# Substitutions in an antibody Fv against Fibrobacter Cas2

The surface covered by this Fv comprised a helix, neighboring strands and nearby loops of the CRISPR-associated endoribonuclease Cas2 from Fibrobacter. It mixed exposed hydrophobic side chains with basic ones.

Target sequence: MKYLVAFDISNSRRRGRMVKLCLATGFRVQKSVFESFLDSVQVASFENEAEKIIDPDTDSVRLYPIDARADEGVRIVGCGKRIENPAFKVL

Starting Fv: VH: EVQLVESGGGLVQPGGSLRLSCAASEFIFSEYPMSWVRQAPGKGLEWVSVIATKGNTKYADSVKGRFTISRDNSKNTLYLQMNSLRAEDTGVYYCARLDQSYLDYWGQGTLVTVSS VL: DIQMTQSPSSLSASVGDRVTITCQASQDIDDLLNWYQQKPGKAPKLLIFDATTLQTGVPSRFSASGSGTDFTFTISSLQPEDIATYYCHQGLPMPFTFGQGTRLEIK

Folding the sequences together gives this model.
């Protein structure tokens, strides 16, 4: 399933580690926002790894599940092209 | 130091196919997304495709449906299968490593010439 | 797609000169702007990433600044080995896009 992963991490070392984690299964769409493709096992793994990366007092990570209907409904203002692969729709 | 070596370029007729390879060494290949970038003779750089560490892919519109990026992490090798080649696909094809938002290491490229 | 516009397209300068190249993005890319050097017959080489950070081993005469849409690349004292084409690159959304390049020559 597609997830929108958004994070707020001010420390550059921890932020770089989060970006590396997100790039395992997805691609950046905004500076701190990724579109990732995760099954249920991968979501649990992602959450476990993210917990090891973040400082819970200052950092946050949010995972929003995006089903096919929601993905078709995505609207873009400004630039930002939907980039399709076999596992998800064009944005 | 990271090393990337492309191979598989050559002369091919329009409509033909080629498979490019990029051998990676001196880093943990499976931990990095990888990209192909091309450069037509005398022209600028054009991004072609990227593959995530777990295999998800994205393509430039100009190659979508014709090119397939793939990787074999056990062989430290990146591939680009190019089908239905056109004259405008002519250029040097570079393999590059993606770190965060930038392409930090590049191979020396392999030349693809599509000409009748 | 985000268009990247470099200025100038080419320039000629003397050894020791200060050289400035600009890059403009068609929309806000925060600091996700990178600079590459490509010497004749060679592959591109990353010089600067995330707008201002020098890649390891890059001489300190290279620097850059900017954020949002307007970015500047500077060589403080031009050396003979700096003959190259310089490209900016936005790394925010796919497709990645490059400026058209700035060809730098020594006069």
């Amino acid at each position: 399933m597609k997830y929108l992963v958004a994070f707020d991490i001010s420390n550059s070392r921890r932020r770089g580690r989060m970006v590396k984690l997100c790039l395992a299964t997805g691609f950046r769409v905004q500076k701190s926002v990724f579109e990732s493709f995760l099954d249920s096992v991968q979501v649990a793994s992602f959450e476990n790894e993210a917990e090891k990366i973040i400082d819970p007092d200052t950092d946050s990570v949010r995972l929003y599940p995006i089903d096919a209907r929601a993905d078709e409904g995505v609207r873009i203002v400004g630039c930002g092209k939907r980039i399709e692969n076999p596992a998800f729709k064009v944005l | 130091e990271v090393q990337l070596v492309e191979s598989g370029g050559g002369l091919v007729q329009p409509g033909g196919s080629l498979r490019l390879s990029c051998a990676a060494s001196e880093f943990i290949f499976s931990e990095y997304p990888m990209s192909w970038v091309r450069q037509a003779p005398g022209k600028g750089l054009e991004w072609v495709s990227v593959i995530a560490t777990k295999g998800n892919t994205k393509y430039a519109d100009s190659v979508k449906g014709r090119f397939t990026i793939s990787r074999d992490n056990s062989k430290n090798t990146l591939y680009l299968q190019m089908n239905s080649l056109r004259a405008e696909d002519t250029g040097v094809y570079y393999c590059a490593r993606l770190d965060q938002s930038y392409l930090d290491y590049w191979g020396q490229g392999t030349l693809v010439t599509v000409s009748s | 797609d985000i268009q990247m516009t470099q200025s100038p397209s080419s320039l000629s300068a003397s050894v020791g000169d200060r050289v400035t190249i600009t890059c403009q993005a068609s929309q806000d890319i925060d600091d996700l702007l990178n600079w590459y050097q490509q010497k004749p017959g060679k592959a591109p080489k990353l010089l600067i990433f995330d707008a201002t950070t020098l890649q390891t081993g890059v001489p300190s005469r290279f620097s850059a600044s900017g954020s949002g849409t307007d970015f500047t690349f500077t060589i403080s004292s031009l050396q003979p080995e700096d003959i190259a084409t310089y490209y900016c690159h936005q790394g925010l959304p796919m497709p990645f896009t490059f400026g058209q390049g700035t060809r730098l020559e020594i006069k």

All structures and binding outcomes here were computed, not measured. Numbering is sequential along each chain, and binder residues are marked VH or VL. The starting Fv served as the template until a variant outperformed it.

## VH V50Y

VH Val50, in CDR-H2, rested against target Phe27. All told, the V50Y variant was predicted to bind more weakly. It gave no reliable pose, but tyrosine may have been too large for the space beside that ring.

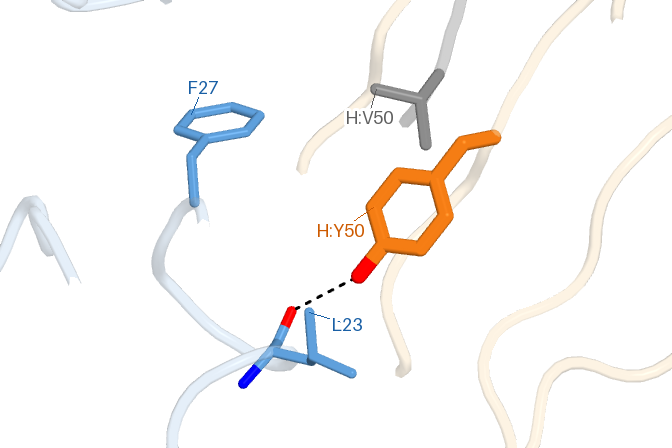
VH V50Y near target Leu23 and Phe27, with the old side chain gray, the new one orange and target residues blue. Dashes in these pictures mark polar contacts in a single prediction; the description keeps to bonds found in a majority of the models.

## VL L92D

VL Leu92, in CDR-L3, lay against target Gln30 and Lys31. With aspartate there, predicted binding fell sharply. The pose was uncertain, though a negative charge near lysine was apparently no replacement for leucine's packing.

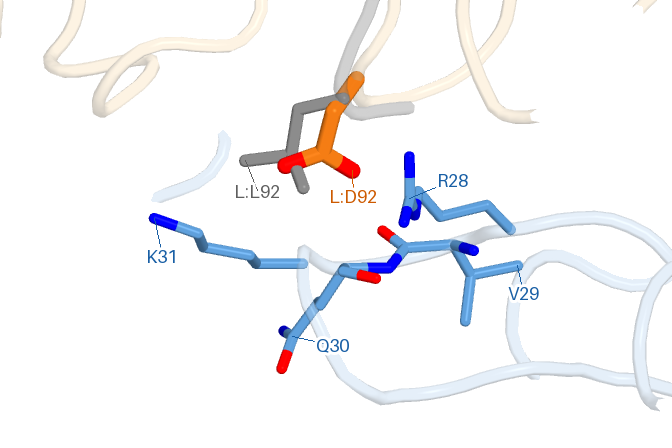
VL L92D beside target Arg28, Val29, Gln30 and Lys31.

## VL L32G

VL Leu32, in CDR-L1, packed against target Arg28 and Lys31. L32G likely made a far poorer binder than the template. No dependable pose emerged. Arginine and lysine have long aliphatic stems, and glycine presumably left these uncovered.

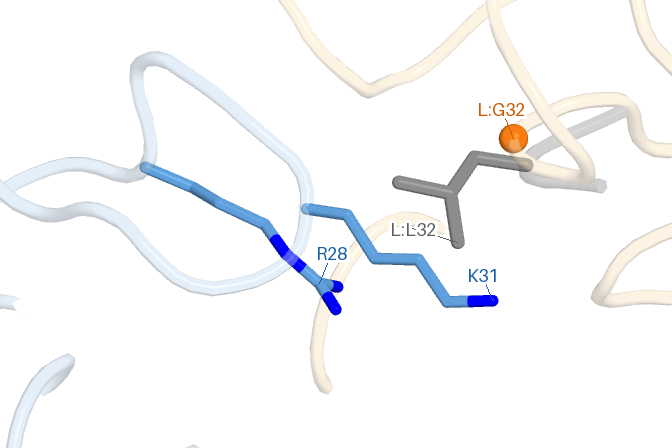
VL L32G with target Arg28 and Lys31.

## VL D30S

VL Asp30, in CDR-L1, touched target Lys31 and formed a salt bridge with it. The computed effect of D30S was unfavorable. Serine hydrogen-bonded to the same lysine, suggesting that a neutral partner was worth less than a charged one.

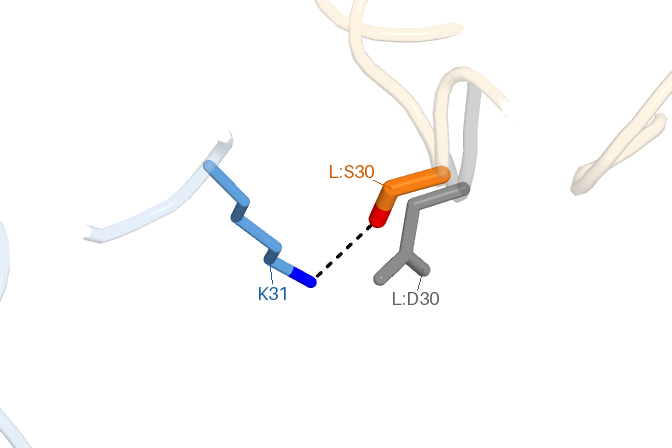
VL D30S next to target Lys31.

## VL L32A/L92R

Between them, these two VL leucines covered target Arg28, Gln30 and Lys31. When L32A/L92R was modeled, the complex was greatly destabilized, and its geometry was uncertain. Alanine offered less packing surface and arginine brought positive charge to a basic patch, so either could have been responsible.

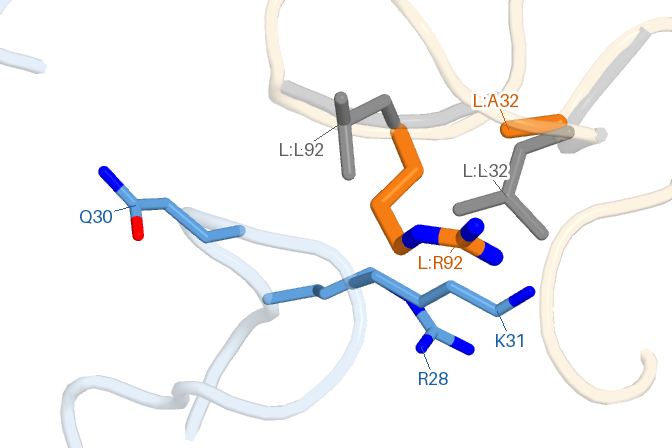
VL L32A/L92R laid onto the template's pose, with target Arg28, Gln30 and Lys31.

## VL L32R/G91N

VL Leu32 contacted target Arg28 and Lys31, whereas VL Gly91 only grazed that arginine. For predicted binding, L32R/G91N was severely detrimental. Charge repulsion and crowding were both plausible, but there was no trustworthy pose, and neither substitution was tried alone.

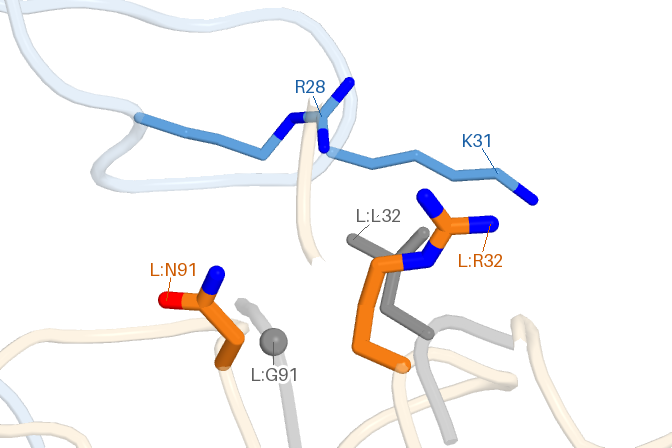
VL L32R/G91N near target Arg28 and Lys31.

## VL L32E

Here an acid replaced the VL leucine lying against target Arg28 and Lys31. Overall, the L32E variant was expected to bind much more weakly. Its contacts could not be assigned. Together with the glycine result, this suggested that the position needed hydrophobic bulk more than complementary charge.

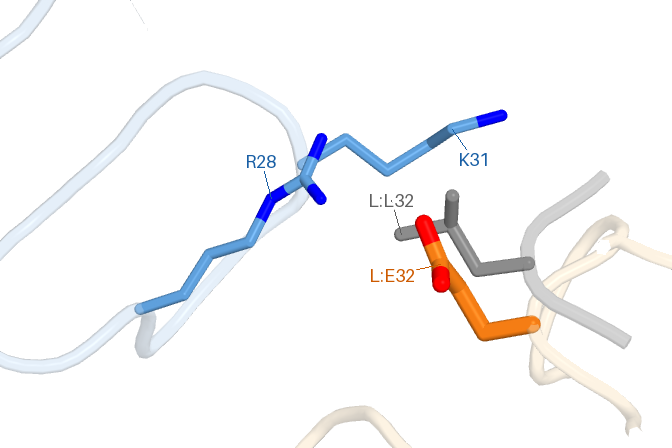
VL L32E beside target Arg28 and Lys31.

## VH T53I/VL M94V

VH Thr53 hydrogen-bonded to the backbone of target Ala24, and VL Met94 touched target Phe27. With both substitutions applied, computed binding dropped steeply, leaving no reliable pose. Isoleucine lacked the hydroxyl and valine had less reach than methionine, but their effects could not be separated.

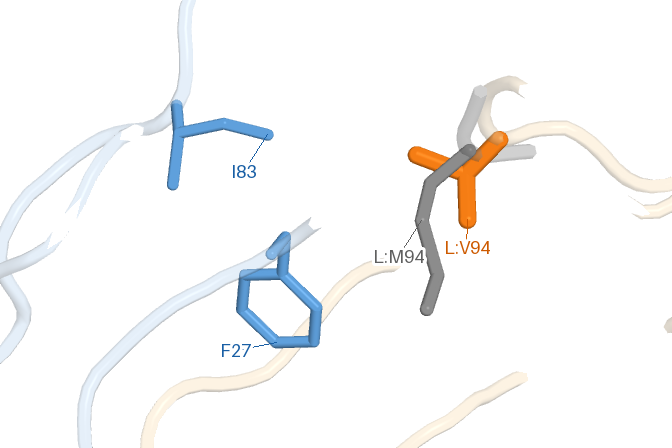
The VL M94V substitution with target Phe27 and Ile83.

## VH S101T/VL L92T

VH Ser101, in CDR-H3, lightly brushed target Arg28, while VL Leu92 met target Gln30 and Lys31. Threonine at both positions likely gave a much poorer binder than the template. The complex could not be placed with confidence. Other variants made the lost leucine the natural suspect, although the VH change may have contributed.

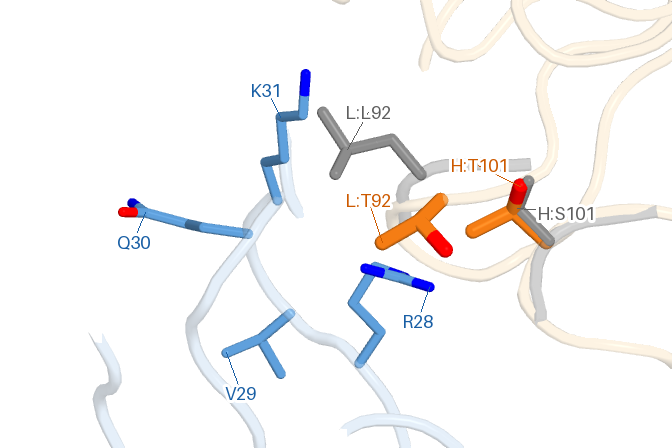
VH S101T/VL L92T laid onto the template's pose, with target Arg28, Val29, Gln30 and Lys31.

## VL D30F

An aromatic ring replaced VL Asp30, a salt-bridge partner of target Lys31. The predicted effect was strongly unfavorable, and the pose was unresolved. Phenylalanine could offer neither aspartate's charge nor serine's hydrogen bond, which may explain the larger penalty.

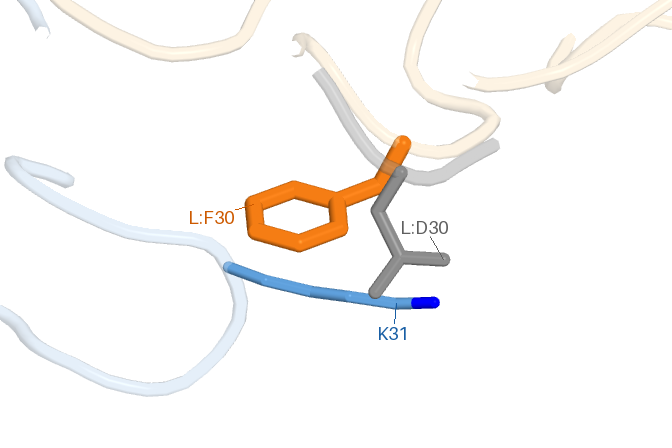
VL D30F next to target Lys31.

## VH V50M

A longer, flexible side chain replaced VH Val50 against target Phe27. When V50M was modeled, the complex was destabilized. Methionine still reached the ring, but VL Met94 lost its own contact there, as though the larger residue had displaced its neighbor.

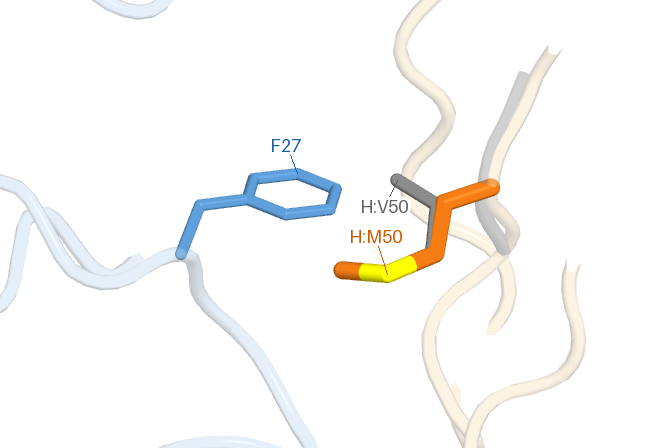
VH V50M beside target Phe27.

## VH V50W

Tryptophan took the place of the same VH valine beside target Phe27. For computed binding, V50W was highly detrimental. No clear pose was obtained, but all three replacements were larger than valine and the largest fared worst, pointing to limited room.

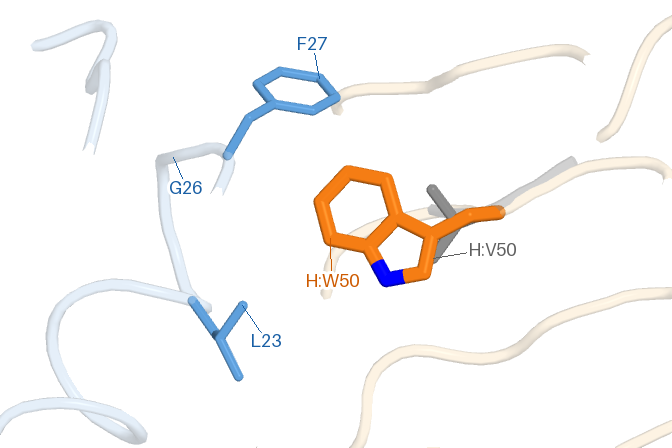
VH V50W with target Leu23, Gly26 and Phe27.

## VL L92I

VL Leu92, against target Gln30 and Lys31, was exchanged for its isomer. In sum, the L92I variant was predicted to bind far more weakly. Its contacts were uncertain. Because isoleucine kept the size and hydrophobicity while branching closer to the backbone, leucine's particular shape seemed to matter.

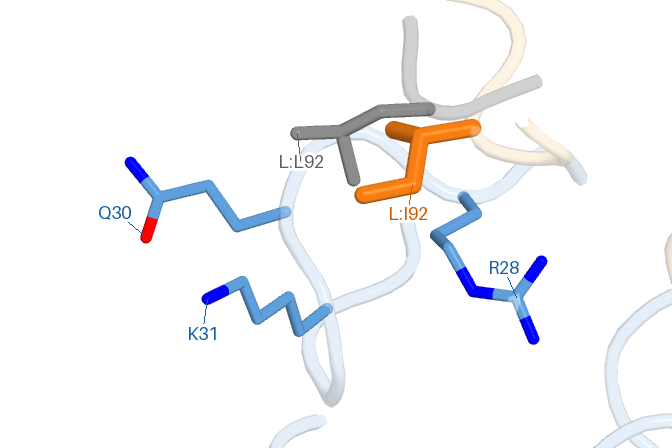
VL L92I near target Arg28, Gln30 and Lys31.

## VH K58Q

VH Lys58, in CDR-H2, lay across target Phe27 and Ile83. With glutamine there, predicted binding rose, and this variant became the template.

VH Gln58 kept both contacts. In the framework, VH Arg71 gained packing with target Val90 and a backbone-to-backbone hydrogen bond with target Leu91, which VH Tyr79 also touched. Meanwhile, VH Asn56 lost its hydrogen bond to the backbone of target Thr25, and VL Met94 left target Phe27. Glutamine may have preserved the packing while removing a charge from a hydrophobic patch, though the wider rearrangement complicated that reading.

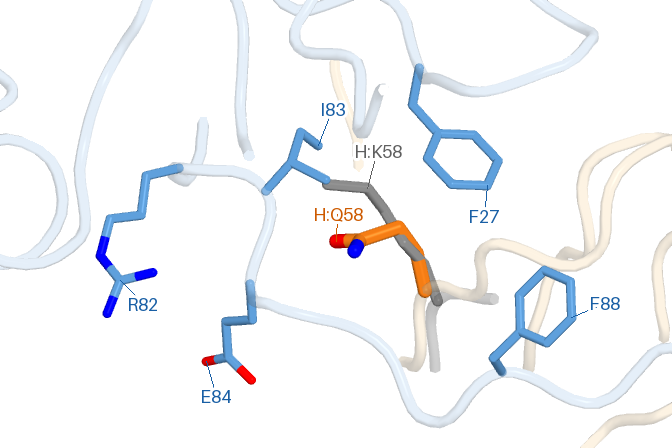
VH K58Q among target Phe27, Arg82, Ile83, Glu84 and Phe88.

## VH N56V

In the template carrying VH K58Q, VH Asn56 packed against target Thr25, Phe27 and Phe37. N56V likely made a better binder, and it was carried forward.

Valine retained those neighbors and added target Asn85. VL Met94 returned to target Phe27, while the framework contacts with target Val90 and Leu91 were lost. Since the asparagine had already given up its hydrogen bond, a nonpolar residue probably suited the aromatic surroundings better.

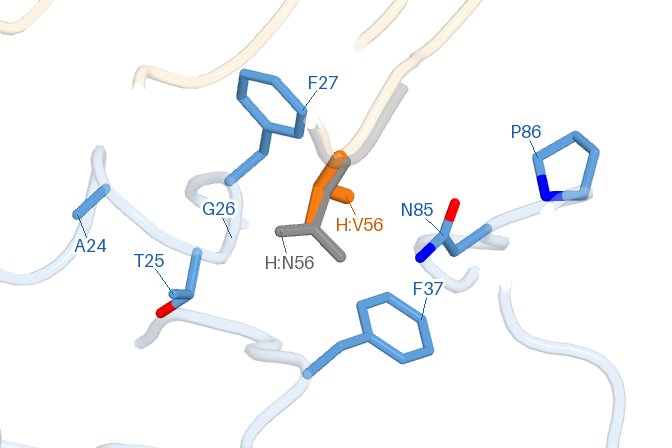
VH N56V with nearby target residues, including Thr25, Phe27, Phe37 and Asn85.

## VL I29V

VL Ile29, in CDR-L1, made no persistent contact with the target. The computed effect of I29V was about neutral, so the template kept isoleucine. Valine made no lasting contact either, which probably explained why removing a methyl group mattered so little.

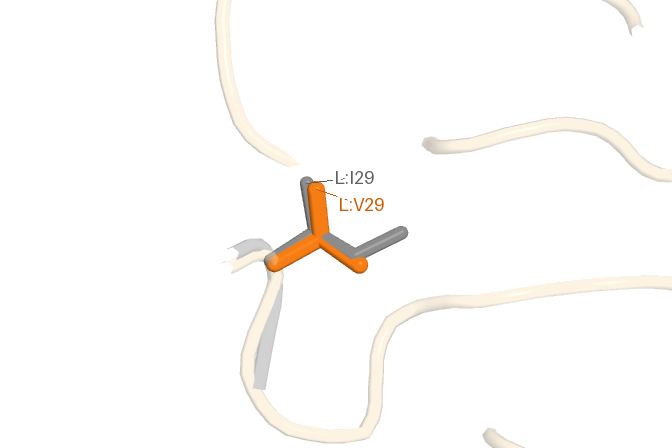
VL I29V, with no target residue close enough to be drawn.

## VL M94L/F96W

In CDR-L3, VL Met94 touched target Phe27, while VL Phe96 had no regular partner on the target. When M94L/F96W was modeled, the complex was stabilized, and both substitutions were kept.

VL Leu94 remained against target Phe27, VL Trp96 made no sustained target contact, and VH Leu98 gained packing with target Leu23. Leucine may have fitted the ring better, or tryptophan may have nudged CDR-H3 toward the helix. Neither was tested alone, so the gain belonged to the pair.

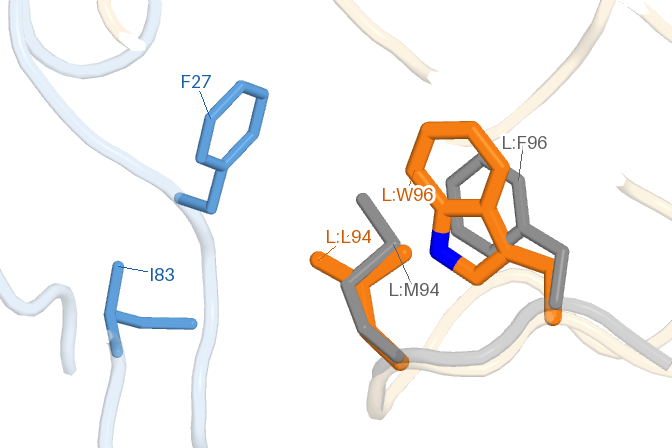
VL M94L/F96W with target Phe27 and Ile83.

## VH K58Q/N56V with VL M94L/F96W

The best design combined these four substitutions. It was predicted to bind far better than the starting Fv, with a confidently modeled interface.

Final Fv: VH: EVQLVESGGGLVQPGGSLRLSCAASEFIFSEYPMSWVRQAPGKGLEWVSVIATKGVTQYADSVKGRFTISRDNSKNTLYLQMNSLRAEDTGVYYCARLDQSYLDYWGQGTLVTVSS VL: DIQMTQSPSSLSASVGDRVTITCQASQDIDDLLNWYQQKPGKAPKLLIFDATTLQTGVPSRFSASGSGTDFTFTISSLQPEDIATYYCHQGLPLPWTFGQGTRLEIK

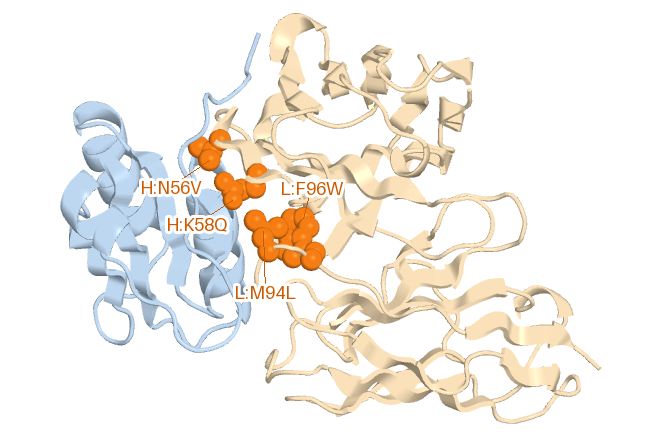
The final complex, with the target pale blue, the binder pale orange and side chains that differ from the start as orange spheres.

## What this surface wanted from a binder

The predictions favored close, uncharged packing around target Phe27: valine at VH 50 and VH 56, glutamine at VH 58, and leucine at VL 94 together with tryptophan at VL 96. In the final model, VH Gln58 also hydrogen-bonded to the backbone of target Glu84. At the basic patch around target Arg28 and Lys31, they favored leucines at VL 32 and VL 92 for packing, and aspartate at VL 30 for a salt bridge.

Along the helix, VH Pro33 and VH Leu98 covered target Leu23, and VH Asp99 paired with target Lys20, although these positions were never varied. Framework contacts with target Leu91 appeared in the final model but had come and gone earlier, making them a less certain guide.

The changes to avoid, on these predictions, were enlarging VH Val50, removing the charge of VL Asp30, and replacing VL Leu32 or VL Leu92, even with an acid that looked complementary to the basic surface.